Substitutions in a minibinder against a Corynebacterium heidelbergense protein

The target was the DUF2505 domain-containing protein from Corynebacterium heidelbergense.

Target sequence: MAKTKRFTLQTNLPIERVYSVVSGDTYLLTMEGSKDEESTEILYAQREDRPDGTVCAEVHGAPFQDEEDGEGDGDGAGADSTERAVIRQITQVTPLTEQGFGVHSSAGLPQDMGTMTSVLAYRPIEDGTQVDVEFTADVSVPLVGGMIEKTFLSEVEETVGRGMRRIEFLDARS

Starting binder sequence: NKFLKELKKIILEVIIVILLFLYIQFGFFGSFSGKFANDGNPFSIYEVAEELADEAMEYIEEALSQ

Predicted structure:
Amino acid sequence: MAKTKRFTLQTNLPIERVYSVVSGDTYLLTMEGSKDEESTEILYAQREDRPDGTVCAEVHGAPFQDEEDGEGDGDGAGADSTERAVIRQITQVTPLTEQGFGVHSSAGLPQDMGTMTSVLAYRPIEDGTQVDVEFTADVSVPLVGGMIEKTFLSEVEETVGRGMRRIEFLDARS
Amino acid sequence: NKFLKELKKIILEVIIVILLFLYIQFGFFGSFSGKFANDGNPFSIYEVAEELADEAMEYIEEALSQ
């Protein structure tokens, strides 16, 4: 039931500058420079550098909550759970070599309903950096998992393209 | 229907986590916020997810009625 979309993006930044941003604390552990950073709260962020140069990041996020409790409950009596959906996202950035570097991210869906995975391969090109993207959505919700997968995959190329603008923004400020 | 309400809760949670996955890595879904908005104001993730969950529930209800 999983669906995968592959596409390619480019930036004029040299790969060393892309790597400096992508492997950095601001990019991996915060929402700074994201167009809509007010929508997502980072609840936990930790970085680990492996001996082989791989950077590992674990981030827990939730929707920013600025509305009153009790909204949307179905039974009205003690159903006011303030628990938010929380993502636990794991990202690994491989060391930069002459061939480039890779970024692998994944998160499990609630109720064991699947997995989201992205694999990005950054490589140098004549006028900058190319990114080869493989994005996989595996949503096992009965009846609509395939619909959900298709819906999100249809938007992913534009979304990842906006992420390239964040990288360029953070580079300009460094 | 009790089962449909519980299923919508699961769908909503799943959609929220998918949005978080995309937004944390790449930024917010601008096309979703623009596509489902009545105006140009920023949306909470809850508003986007609720709209998508409602579409999924309509799909389920139609499938079950056949």

None of these binders was made or assayed, so every structure and binding effect is a prediction.

The first trial made Phe28Glu + Ile60Val in the binder, and affinity probably rose above that of the starting design. In the binder's loop, Phe28 had only grazed the target, whereas Glu28 lay against the target's Lys35 and Arg162. A polar side chain plausibly suited these charged neighbors better than an aromatic ring. In the binder's second helix, Val60 kept isoleucine's contacts with target Leu143 and Val144. Neither substitution could be credited alone, and both were carried forward in what became the current lead.

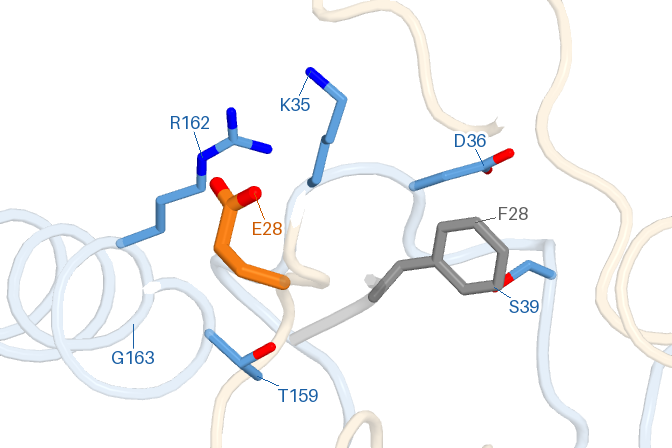
Phe28Glu near Lys35 and Arg162, with the old side chain gray, the new one orange and target residues blue. These views use one predicted model apiece and draw its polar contacts as dashes; a bond that most other predictions lack is treated as absent in the text.

Next came Ile11Tyr + Ser31Lys, predicted to do little to binding. Tyr11, in the binder's first helix, still rested on target Val141 and Val144 and added a hydrogen bond to the Pro142 backbone. In the loop, Lys31 kept a backbone hydrogen bond to target Glu155, lost the one to Glu158 and reached the Ser154 backbone. New hydrogen bonds need not bring a net gain, since exposed polar groups already bond to water. The pair was set aside.

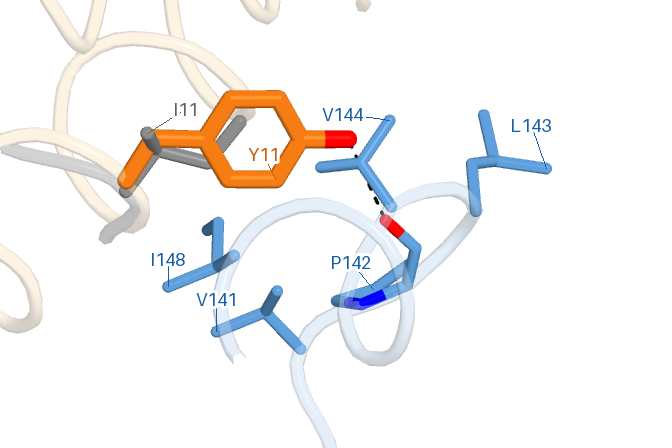
Ile11Tyr beside target Val141, Pro142 and Val144.

For Leu20Glu + Glu28Gln, the modelled outcome was essentially no change in target engagement. Glu20, in the first helix, preserved leucine's packing on target Ala62, Pro63 and Ile87 and hydrogen bonded to the Ala62 backbone. Gln28 only brushed target Lys35 and Arg162. The backbone near binder position 20 apparently offered a polar group enough to make it tolerable, but the current lead stood.

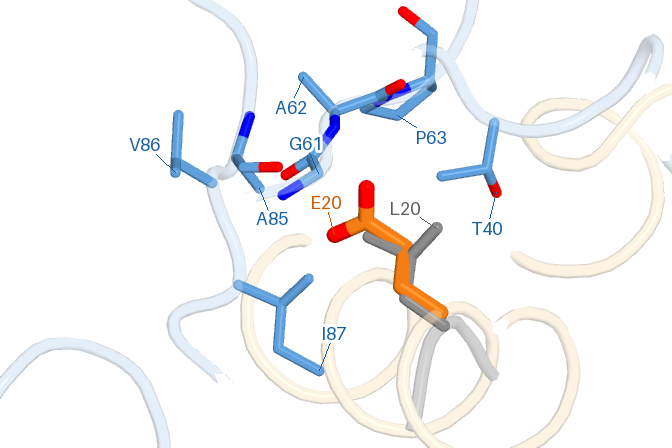
Leu20Glu near target Ala62, Pro63 and Ile87.

In the Ile10Leu + Gly30Pro variant, predicted affinity rose relative to the current lead. Leu10, in the first helix, touched the same target residues as isoleucine, Gln111 and Met113. In the loop, Gly30 had made a backbone hydrogen bond to target Thr159, while Pro30 instead packed against Phe152 and Glu155. Proline supplies a nonpolar ring and restricts the backbone, which may have steadied the loop, though Leu10 could also have contributed. Both substitutions entered the current lead.

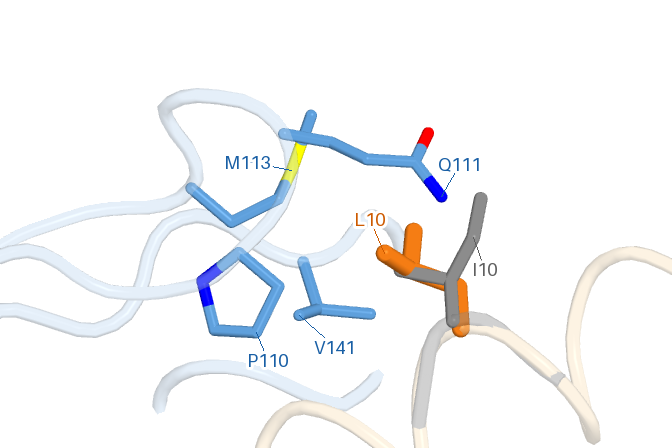
Ile10Leu beside target Gln111 and Met113.

With Gln25Asn + Asn41Pro, the computed interaction with the target was preserved. Gln25, at the end of the binder's first helix, had hydrogen bonded to target Ser105 and Ser118. The shorter Asn25 bonded to Gln89 and Ser105 and kept the backbone bond to Tyr27, so this polar patch seemed to accept either amide. In the binder's loop, Asn41 had scarcely met the target, and Pro41 made no lasting contact. Neither substitution was kept.

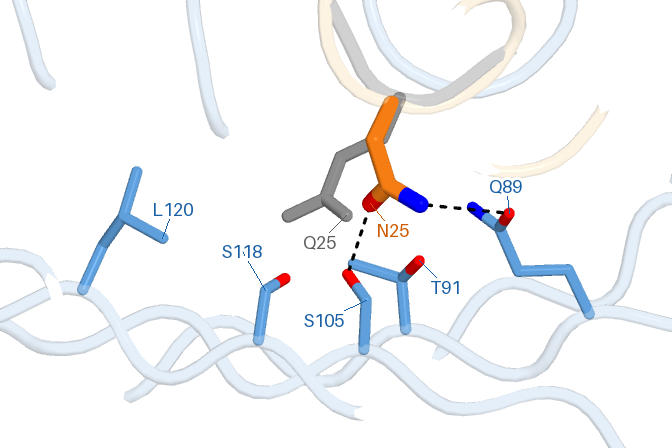
Gln25Asn among target Gln89, Ser105 and Ser118.

The Gln25Asn + Tyr46Glu variant's affinity probably stayed level with the current lead. Asn25 again traded target Ser118 for Gln89. In the second helix, Glu46 lay on target Pro63 as tyrosine had, suggesting that this contact did not require an aromatic ring.

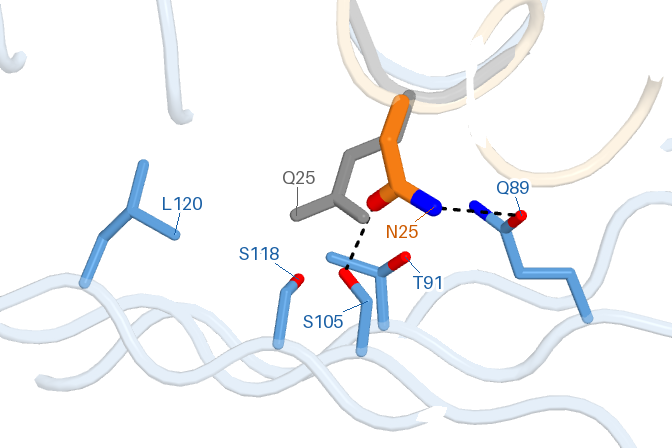
Gln25Asn with target Gln89, Ser105 and Ser118.

The following trial, Val14Thr + Gln25Asn, was predicted to leave binding about the same. Thr14, in the first helix, kept target Val141 and exchanged Pro110 for Leu109, while Asn25 bonded as before. Threonine has nearly valine's branched shape, which may explain why its hydroxyl was tolerated among nonpolar neighbors.

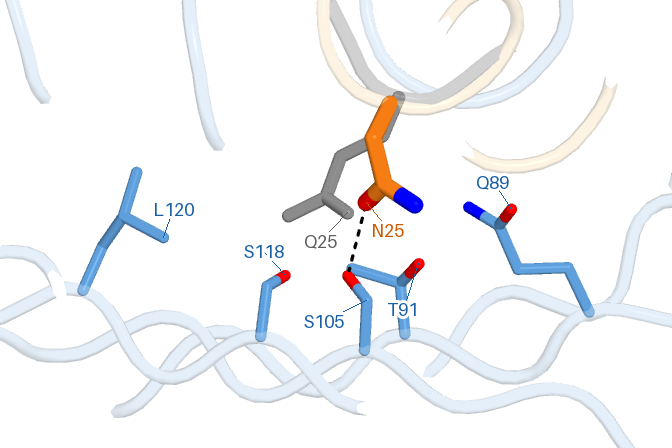
Gln25Asn near the target's Gln89, Ser105 and Ser118.

The expected result of Gln25Asn + Ser31Pro was no real change in engagement. Asn25 repeated its exchange of partners. Binder Ser31 had been only loosely in touch with the target, and Pro31 settled against Glu158 and Arg162. However, target Arg162 lost its salt bridge with binder Glu28 and its hydrogen bond to the backbone of binder Phe29, so gains and losses may have cancelled.

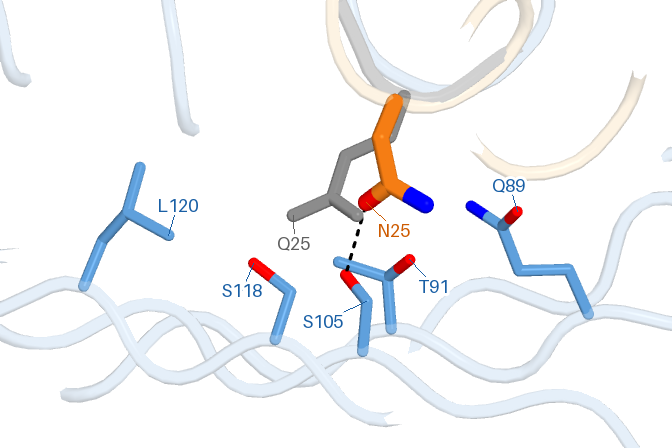
Gln25Asn beside target Ser105, Ser118 and Gln89.

For Gln25Asn + Gly34Asp, predicted affinity held level. Neither glycine nor aspartate at binder loop position 34 made steady contact with the target, so the added charge presumably had little to act on. Asn25 again bonded to target Gln89 and Ser105. The current lead still carried Gln25.

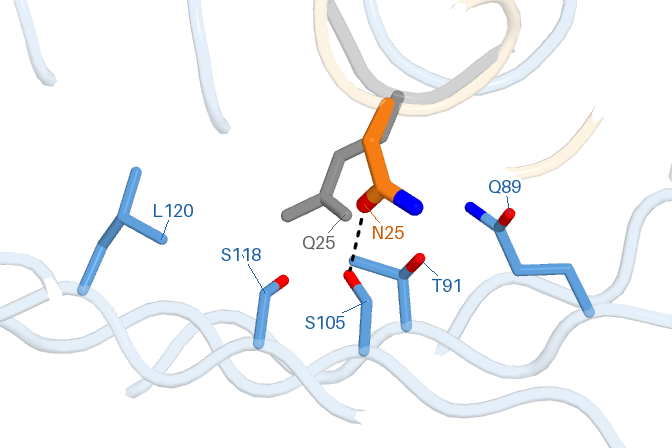
Gln25Asn and the nearby target residues Gln89, Ser105 and Ser118.

In the Leu22Phe + Gln25Asn variant, the modelled interaction was maintained. Leu22, in the first helix, had rested on target Phe135, and the larger Phe22 also reached Phe152, Val156 and Thr159. Asn25 behaved as before. This largely nonpolar surface evidently had room for a ring, but the wider contact brought no predicted advantage and the pair was dropped.

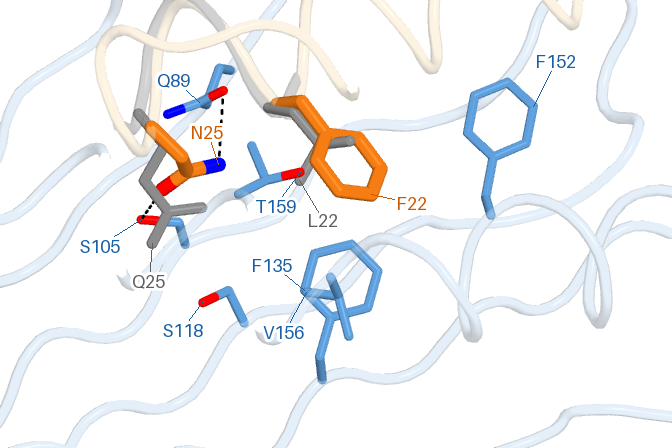
Gln25Asn and Leu22Phe with target Gln89, Ser105, Phe135 and Phe152.

The affinity of Leu22Phe + Tyr23Ala probably matched that of the current lead. Phe22 made the same broader contacts. Its neighbor in the helix, Tyr23, had packed on target Met31, Ser34 and Thr40 and hydrogen bonded to the backbone of Lys35, Asp36 and Glu37, and Ala23 gave up nearly all of this. The contacts did not explain why so large a loss was tolerated. Tyr23 may have contributed less than it appeared to, or Phe22 may have compensated.

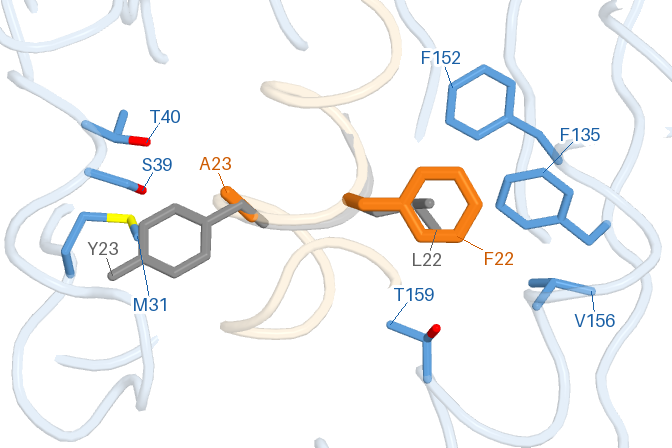
Tyr23Ala and Leu22Phe near target Met31, Thr40, Phe135 and Phe152.

Then came Leu20Gln + Leu22Phe, with no appreciable effect predicted on binding. Gln20 kept leucine's contacts with target Ala62 and Ile87, swapped Thr40 for Pro63 and hydrogen bonded to the backbone of Ala62 and Ala85. Like glutamate earlier, it seemed able to pack with its carbon chain while satisfying its polar tip. Phe22 again spread beyond target Phe135, and neither substitution was adopted.

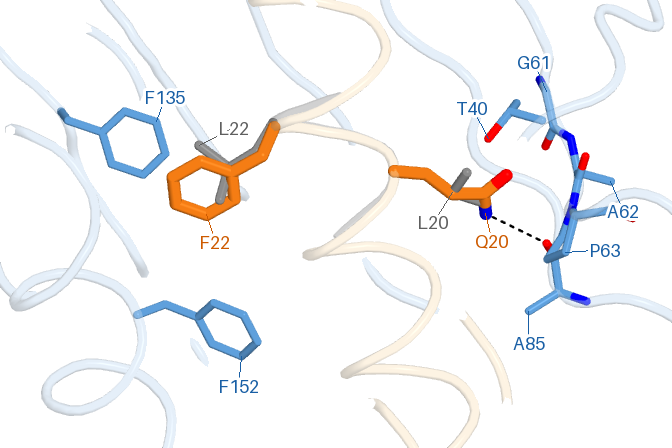
Leu20Gln and Leu22Phe near target Ala62, Ala85, Phe135 and Phe152.

For Ser31Pro + Phe32Lys, the computed outcome was a loss of engagement. Binder Phe32 had lain against target Phe152 and Glu155, with a backbone hydrogen bond to the latter. Lys32 left both and lay against target Arg162, a like charge, which Pro31 only skimmed. Since Pro31 had been tolerated in another pairing, losing the aromatic ring was the likelier cause, though it was not tested alone. The current lead was retained.

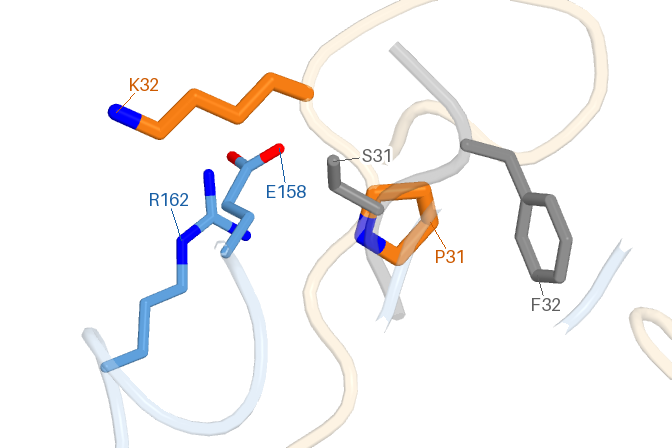
Phe32Lys and Ser31Pro near target Glu158 and Arg162, with the old binder superimposed on the new pose.

With Val17Asp + Ile24Phe, both in the first helix, predicted affinity stayed about level. Asp17 kept valine's contacts with target Ile87 and Pro110 but lost Leu109. Phe24 kept target Met31, left Val59 and Gln89, and reached Thr40, Ile42, Gly61 and Ile87. A charge among nonpolar residues is usually costly, so the ring's packing may have offset a penalty. The pair was not carried forward.

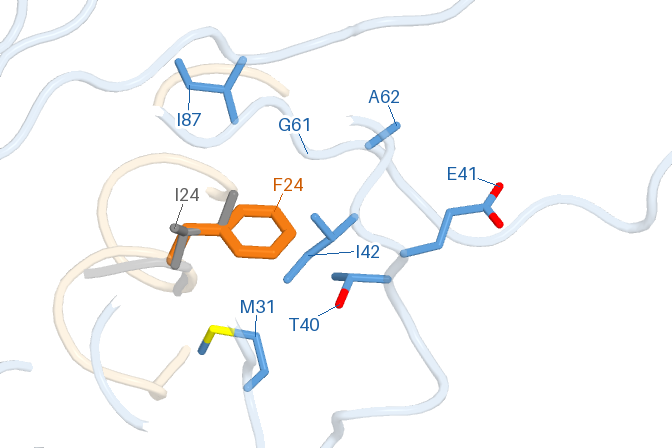
Ile24Phe among target Met31, Thr40, Ile42, Gly61 and Ile87.

In the Ile16Val + Val17Ile variant, the interaction was expected to be preserved. Val16 still lay on target Pro63 and Ala85, while Ile17 added Ala85 and Val86 to valine's contacts. Moving a methyl group between neighbors left this face of the helix nonpolar, which probably explained why little changed.

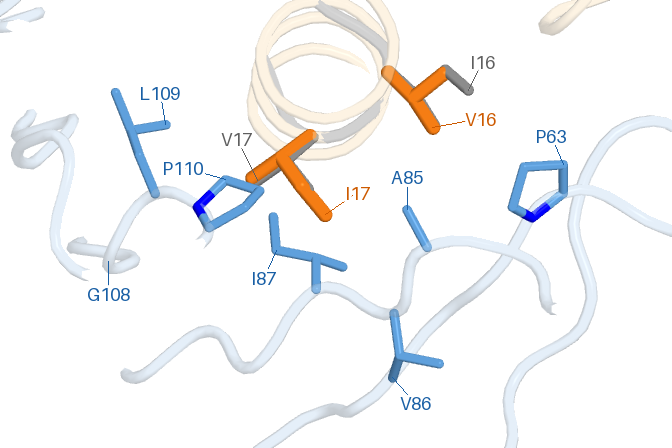
Val17Ile and Ile16Val along target Pro63, Ala85, Val86, Ile87 and Leu109.

The Ile18Asn + Ile24Ser variant's affinity probably sank below that of the current lead. Asn18, in the first helix, remained against target Met116 and Phe152, now presenting an amide to nonpolar side chains. Ser24 hydrogen bonded to target Gln89 but gave up isoleucine's packing, including that on Met31 and Val59. Either loss of hydrophobic surface could have been responsible, and both substitutions were discarded.

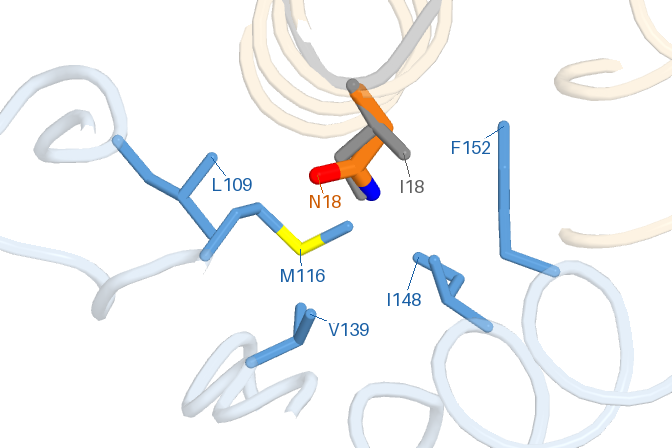
Ile18Asn beside target Met116 and Phe152.

The next trial, Pro30Leu + Glu55Ala, was predicted to reduce binding. Leu30 kept proline's contacts with target Phe152 and Glu155 and added Thr159, but binder Phe32 came away from Phe152. Position 55, in the second helix, hardly reached target Met147 before or after. Leucine may have failed to hold the loop as proline did, although an effect of Ala55 could not be excluded. The current lead remained.

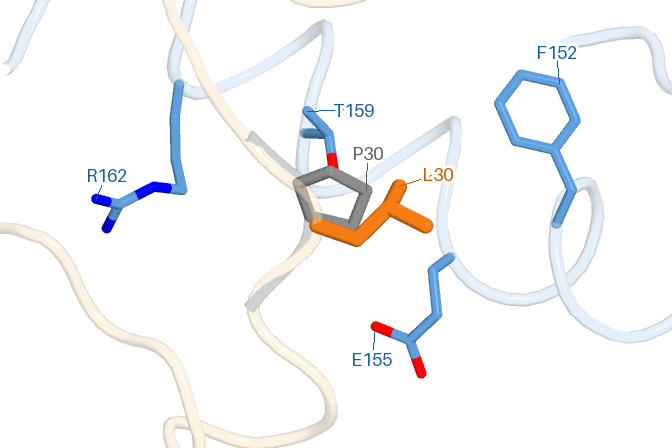
Pro30Leu near target Phe152, Glu155 and Thr159.

For Leu22Ile + Glu28Gln, the modelled result was little change in engagement. Ile22 rested on target Phe135 as leucine had. Gln28 stayed against target Arg162, replacing the salt bridge with a hydrogen bond. Together with the earlier Gln28 variant, this suggested that the negative charge was dispensable. Neither substitution was kept.

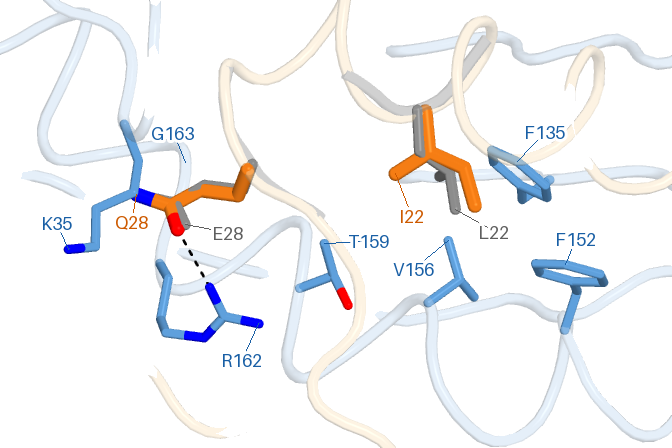
Glu28Gln and Leu22Ile near target Arg162 and Phe135.

For Phe21Tyr + Pro30Ser, predicted affinity fell. Phe21, in the first helix, had nestled among target residues including Ile87, Ala107, Met116 and Phe135. Tyr21 kept most of that packing and hydrogen bonded to Ser118 and to the backbone of Ser105 and Ser118. Ser30 left target Phe152 and Glu155 for a hydrogen bond with Arg162. Burying a hydroxyl may have been costly, but removing proline was an equally plausible cause, given the Leu30 result. The pair was rejected.

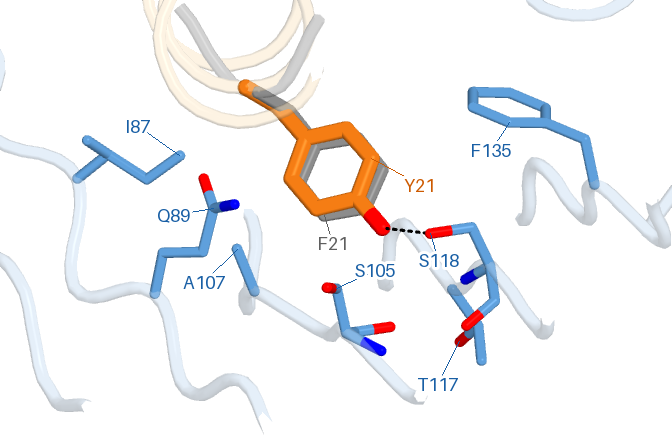
Phe21Tyr among target Ile87, Ser105, Ala107, Ser118 and Phe135.

The best design overall was therefore the one from the fourth trial, carrying Ile10Leu + Phe28Glu + Gly30Pro + Ile60Val. It was predicted to bind far better than the starting design, and its interface was modelled with confidence.

Final binder sequence: NKFLKELKKLILEVIIVILLFLYIQFGEFPSFSGKFANDGNPFSIYEVAEELADEAMEYVEEALSQ

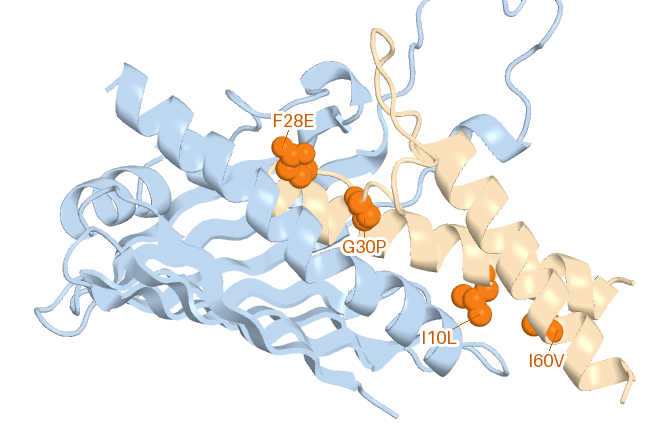
The final complex, with the target pale blue, the binder pale orange and side chains that differ from the start as orange spheres.

Taken together, the predictions favored a largely hydrophobic first helix in the binder, with Ile18 against target Met116 and Phe152, Phe21 against the target's strands, and a substantial nonpolar residue at position 24 near target Met31. Binder position 22 accepted leucine, isoleucine or phenylalanine beside target Phe135, position 25 accepted either amide beside target Ser105, and position 20 tolerated long polar side chains that reached the target's backbone. In the binder's loop, the predictions favored Pro30 and Phe32 against target Phe152 and Glu155, with glutamate or glutamine at position 28 near target Arg162. In the second helix, Tyr59 and Val60 covered the nonpolar patch around target Val144.

The changes to avoid, each seen only in pairs, were making binder positions 18 and 24 polar together, putting lysine in place of Phe32, and replacing Pro30, whether with leucine alongside Ala55 or with serine alongside Tyr21. Extra contacts or hydrogen bonds often left predicted binding unchanged, so the predictions favored protecting the hydrophobic packing and the loop's shape over simply touching more of the target.